Designing an antibody Fv against an acyl carrier protein

The target is an acyl carrier protein from Hyphomicrobiales: MNDVPTVTLDAVREWMIGYVSSTLEIPREVAAPDATFDTYGLDSAEGVIMAGVIEEEFGIEIDPAVFFEDPTINGVAAVVVRLRREQTGG

The starting Fv has these heavy and light variable domains: VH: QVQLQQSGAELVKPGASVKISCKASGVTFTRYYINWVKQRPGKGLEWIGQIKPSDGSTNYNGKFKGKATLTADKSSSTAYMQLSSLSSEDSAVYFCARPQGASRRFIGAYWGQGTSVTVSS VL: DIQMTQTTSSLSASLGDRVTISCRASQDVGLLFNWYQQKPDGTVKLLIYYIKYLKSGVPSRFSGSGSGTDYSLTISNLEQEDIATYFCQQGYSSPATFGGGTKLEIK

Predicted structure:
């Protein structure tokens, strides 16, 4: 078992683009990281599900409220990186 | 290959109810919304509503609340729409459709063949 | 409800022509804008989703464009099989709504 891996903004962003594009079955470029989730139709119900998947993927606890504070892939990814650092020292 | 097979044409009397079916094959049934769309002769398309078979949740166009009731049977991969208190305005072709992904905003990447309902006295 | 307006209800063109079908939304619909084709036998198919992406199996002579409230479907090099009615649709705001359709006929 390695040390707890560092999670980068780029890695979280790429993972989220992949998750959103596969979940909605849309081209990756439609899930633009600076576009609001509403722009391409990711609903709040799907956002809550994604929050749970993010928790498992990145080993963090995340409040789903993040999806209306800064409702973009960039916004959520920034929170994930911050929470990873705060909750795991990584 | 995704297919949506609808039940056959219905001839019904005013005031009656009818239940039409939409059987999905070649696709995971429970995760995706099944949408229903009405088309009167020579008219455009109207969205009726949708159902998510996994938990039975529904969203209706307010215009069709009380008219249409959507249900689903996971074991047979079949969605149903019941139309109640039929009148001549309900004579139309009714389509089921499934979106491409898990979006409730995307109506139809795949469409059934349509079910004709004729209400005559 | 968001109104989708296709002012041209019927359009005639010759084989080989380039045709443009217009649709206007009563408000900005983001990327949640699609085009459908209904053949004379009543069969409905998704043609273009999210403004400009072709559904698998749709010929490349079809293209979509637009933003905000104004959207277009273009068919280059019109073929006999393109005889159909074309509907635009928004999914931005519930209820989803469709344009009234544009019937394309070959001269």

The site runs across helices and loops between target Y19 and I49. It mixes acidic side chains (E25, E29, D38, D43, E46) with a nonpolar patch (I26, P27, V30, Y40). At the start, the heavy chain makes mostly polar contacts, including salt bridges from heavy K52, R104 and R105, while the light chain covers the patch with tyrosines and a leucine.

Numbering is sequential along each chain, and residues not marked heavy or light belong to the target. Every structure and binding outcome described here is computed rather than measured.

The first step, light L32F, is predicted to weaken binding greatly. The leucine in CDR-L1 rests against target Y40 and G41, and with phenylalanine the complex cannot be placed reliably. The ring may be too bulky for this spot. The starting Fv remains the working design.

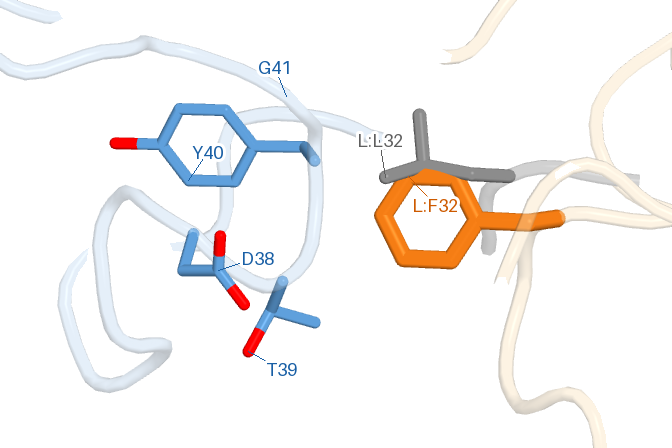
Light L32F, with the old side chain in gray, the new one in orange, and target D38, T39, Y40 and G41 in blue. In every panel, a dashed line is a polar contact in that particular model; the text counts only contacts that most of the models share.

With heavy Q100S, predicted binding is weaker. This CDR-H3 glutamine lies against E25 and hydrogen bonds to its backbone. Serine is probably too short to do the same, though the variant gives no dependable structure to check.

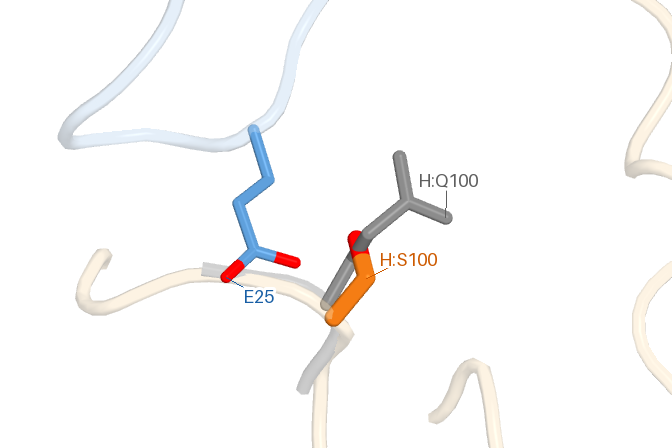
Heavy Q100S beside target E25.

Heavy R104M and light Y53P, made together, are predicted to bind worse. The arginine forms a salt bridge with D43, and the CDR-L2 tyrosine covers P27, E29 and V30. The variant's docking is uncertain, and either loss could be responsible.

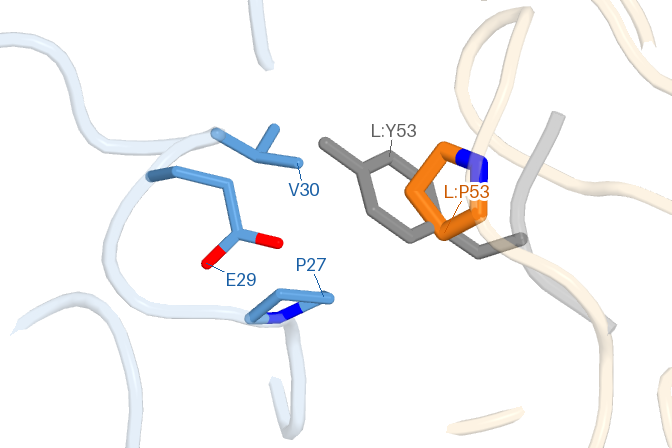
Light Y53P with target P27, E29 and V30.

Heavy A102Y is predicted to strengthen binding. Alanine at this CDR-H3 position offers a main-chain hydrogen bond to the backbone of T23. Tyrosine keeps it and adds packing against T23 and E46, which plausibly explains the gain. Elsewhere, heavy R31 picks up I49 and light L32 loses Y40. The substitution joins the working design.

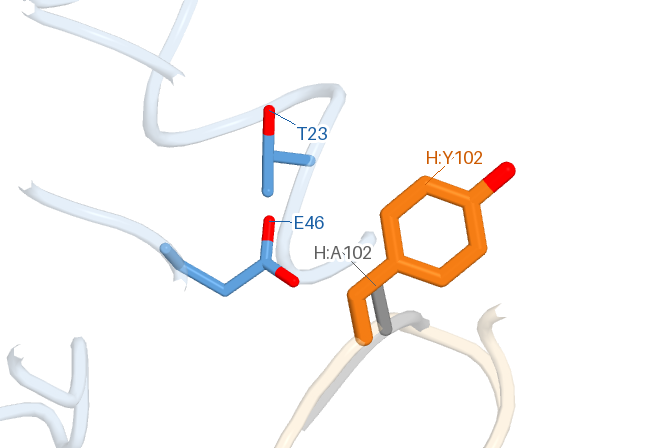
Heavy A102Y with target T23 and E46.

With heavy R105Y, the modelled interaction gets much weaker. The CDR-H3 arginine pairs with D38, whereas tyrosine lies against G41 and D43. Neutral packing seems a poor exchange for a positive charge among these carboxylates, and the arginine stays.

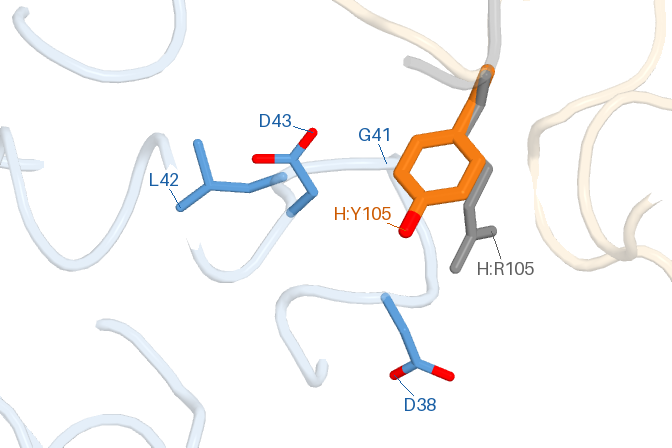
Heavy R105Y near target D38, G41, L42 and D43.

Light L32T is predicted to bind far worse. In this working design the leucine packs only against G41, yet replacing it leaves no trustworthy binding arrangement. Since a larger ring and a smaller polar residue both fare badly, the position appears to need leucine's size and shape.

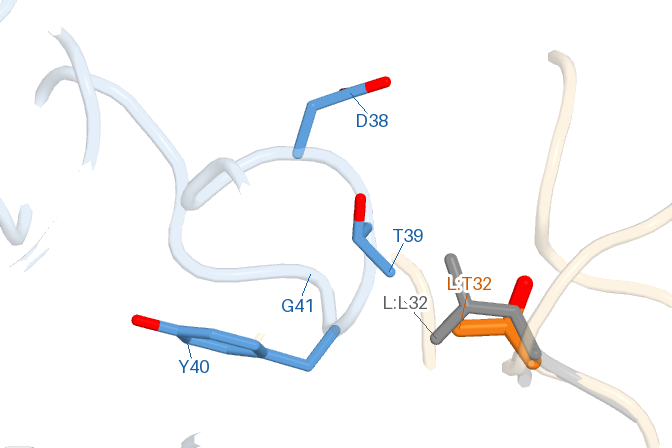
Light L32T laid onto the earlier design's pose, with target D38, T39, Y40 and G41.

Predicted binding is stronger with heavy S103T. The CDR-H3 serine only grazes L24 and G41. Threonine packs against L24 and hydrogen bonds to D43 and the backbone of G41, so its extra methyl may both fill space and orient the hydroxyl. Around it, heavy R105 settles against G41, light L31 makes a backbone hydrogen bond with T39, and light L32 recovers Y40. This substitution is carried forward.

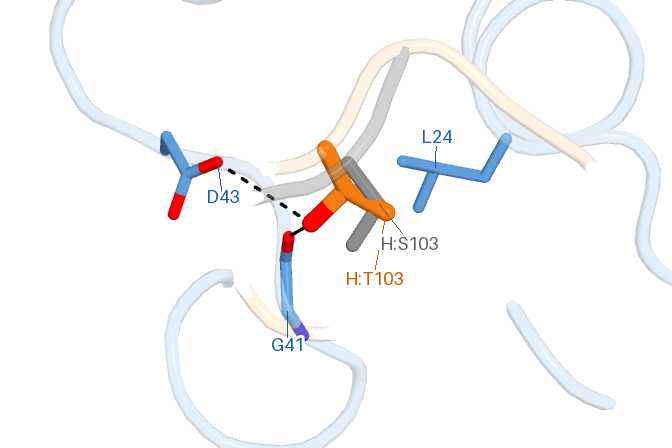
Heavy S103T with target L24, G41 and D43.

Next door, heavy R104P is predicted to weaken binding sharply. Arginine holds D43 through packing, a salt bridge and a backbone hydrogen bond. Proline, which has neither a charge nor an amide hydrogen, keeps only the packing, and heavy T103 also loses its bond to D43. The arginine is retained.

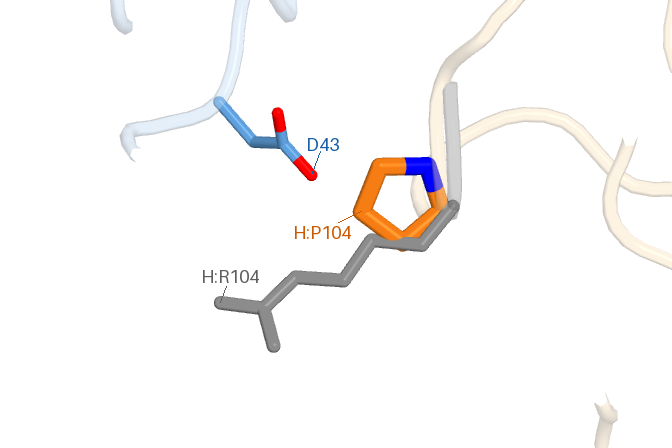
Heavy R104P beside target D43.

Light Y49G makes the modelled interaction much weaker. Although a framework residue, the tyrosine sits against P27, and glycine makes no lasting contact. The neighbouring light Y50 also loses its packing and hydrogen bond with Y40, suggesting that light Y49 helps hold it in position. The working design is unchanged.

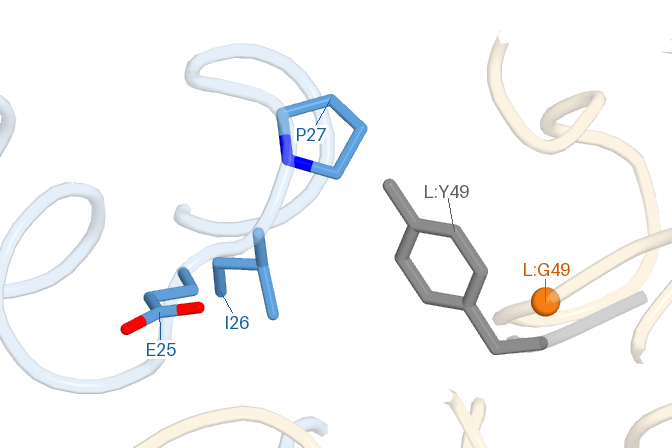
Light Y49G with target E25, I26 and P27.

Light L32T, now in the design carrying heavy T103, is again predicted to bind far worse. Where leucine packs against Y40 and G41, threonine merely brushes them and T39. The effect reaches the other chain: heavy Y102 comes off E46, and heavy T103 and R105 lose their polar contacts with D43, although the latter gains a hydrogen bond to the D38 backbone. The leucine may help seat the whole Fv, and it stays.

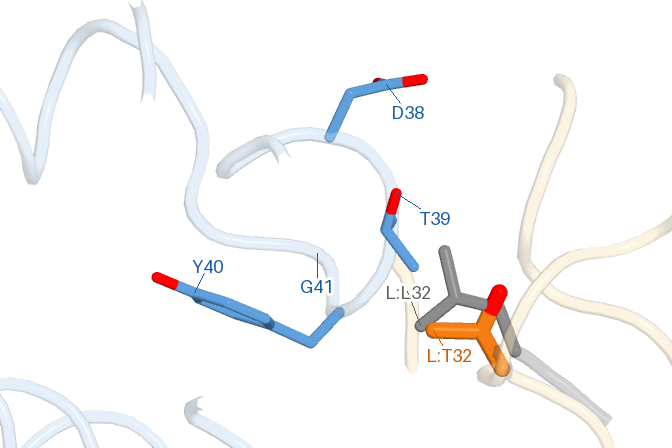
Light L32T with target D38, T39, Y40 and G41.

With light Y92F in CDR-L3, predicted binding is weaker. Removing the hydroxyl removes a hydrogen bond to D38 and leaves the ring scarcely in contact. Heavy R105 gains packing against D43, but heavy R31 loses a salt bridge to E46, heavy Q100 its packing against E25, and heavy T103 its bond to D43. The cost may therefore be spread across the interface. The substitution is dropped.

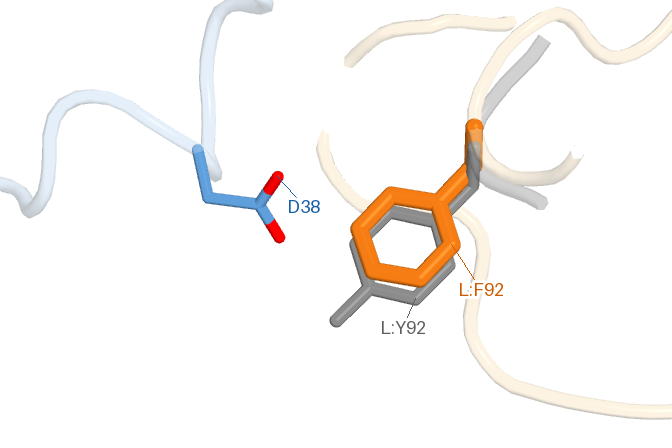
Light Y92F beside target D38.

Light Y53G is predicted to weaken binding severely. The tyrosine spans P27, E29 and V30 and hydrogen bonds to E29. Glycine has no side chain to cover that surface, which is probably why no convincing complex emerges.

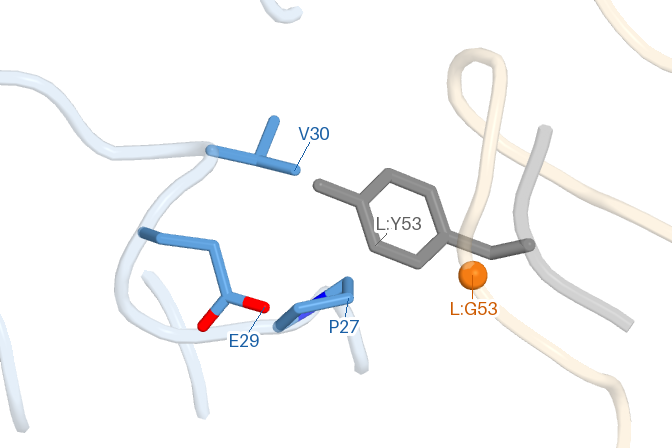
Light Y53G with target P27, E29 and V30.

The next step combines light L31I and light Y92S, and the pair is predicted to bind better. In CDR-L1, leucine touches T39 and shares a backbone hydrogen bond with it, while isoleucine lacks that bond but packs against both T39 and Y40. Serine gives up the tyrosine's bond to D38 and makes no stable contact, and heavy T103 loses its bond to D43, so neither bond appears essential. Broader nonpolar packing could explain the gain, but neither substitution is tested alone. Both enter the working design.

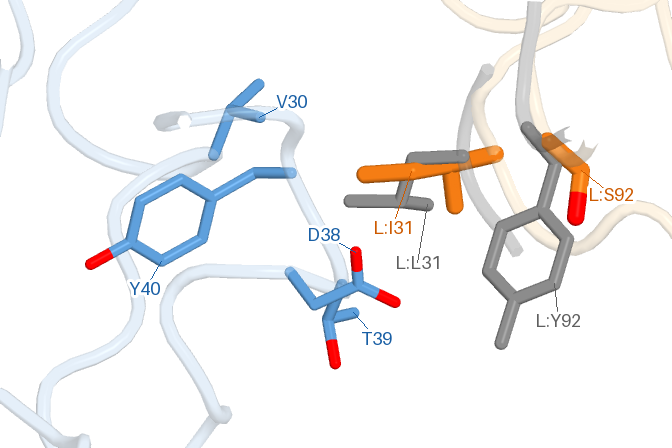
Light L31I and light Y92S with target V30, D38, T39 and Y40.

Heavy K52H with heavy Y102L leaves predicted binding about the same. Histidine loses the CDR-H2 lysine's salt bridge to E46. Leucine keeps the backbone bond and packing at T23 but not the contact with E46, and light Y53 loses its packing against E29. The contacts do not explain why these losses cost so little, unless E46 is a minor contributor. The pair is not kept.

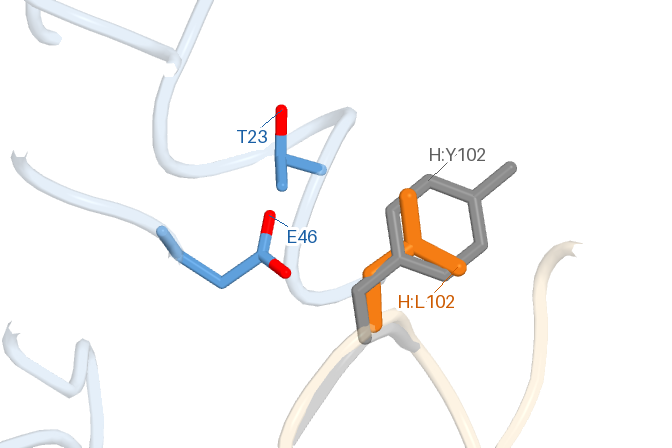
Heavy Y102L with target T23 and E46.

The modelled interaction gets far weaker with light Y53N. Asparagine still reaches P27, but the tyrosine's packing against E29 and V30 and its hydrogen bond to E29 are gone. A small polar group apparently cannot stand in for the broad ring.

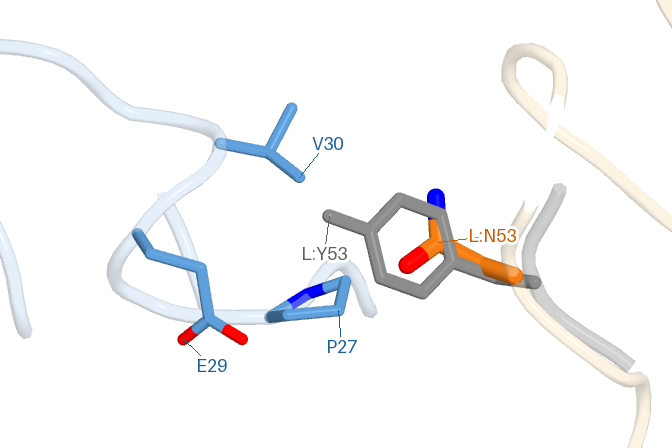
Light Y53N with target P27, E29 and V30.

Heavy R105S together with light Y53Q is predicted to bind much worse. The step removes an arginine that pairs with D38 and lies against G41, along with the ring over P27, E29 and V30, and no reliable placement results. The two effects cannot be separated, though earlier single substitutions point to both positions as sensitive. Neither change is kept.

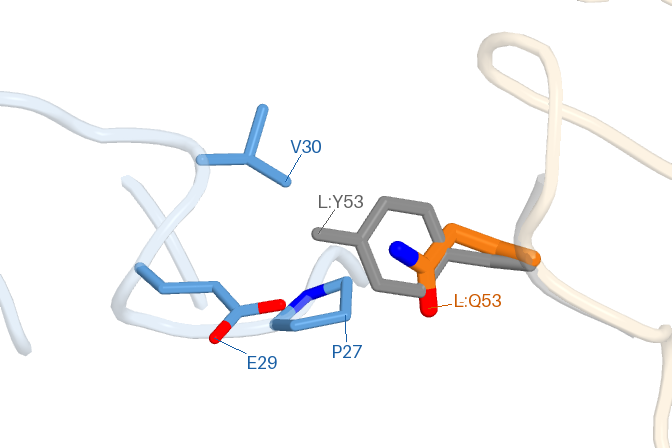
Light Y53Q laid onto the earlier design's pose, with target P27, E29 and V30.

The best design overall carries heavy A102Y, heavy S103T, light L31I and light Y92S. Its interface is confidently modelled, and it is predicted to bind far better than the start. Its sequence is: VH: QVQLQQSGAELVKPGASVKISCKASGVTFTRYYINWVKQRPGKGLEWIGQIKPSDGSTNYNGKFKGKATLTADKSSSTAYMQLSSLSSEDSAVYFCARPQGYTRRFIGAYWGQGTSVTVSS VL: DIQMTQTTSSLSASLGDRVTISCRASQDVGILFNWYQQKPDGTVKLLIYYIKYLKSGVPSRFSGSGSGTDYSLTISNLEQEDIATYFCQQGSSSPATFGGGTKLEIK

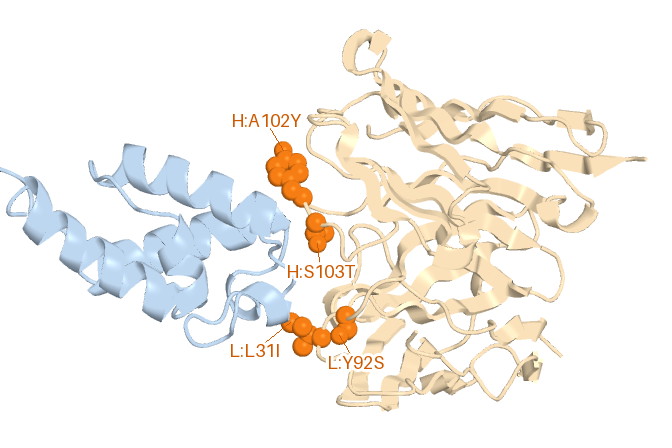
The whole final complex, with the target in pale blue, the binder in pale orange, and side chains that differ from the start as orange spheres.

On the heavy chain, the predictions favor a CDR-H3 that combines positive charge with close packing. That means arginines at heavy 104 and 105 facing D43 and D38, glutamine at heavy 100 reaching the backbone of E25, and threonine at heavy 103 bonding to the backbone of G41. Heavy 102 benefits from a side chain large enough to pack against T23: tyrosine serves, and leucine may too. Contacts with E46 look more negotiable.

On the light chain, they favor full coverage of the nonpolar patch, with tyrosines at light 49 and 53 over P27 and its surroundings, and leucine at light 32 against Y40 and G41. Light Y50 also lies on this patch but is never varied. Isoleucine at light 31 and serine at light 92 are favored as a pair. The changes to avoid, by these predictions, are removing the CDR-H3 arginines, shortening heavy Q100, stripping the rings from light 49 or 53, and making light 32 either bulkier or smaller and polar.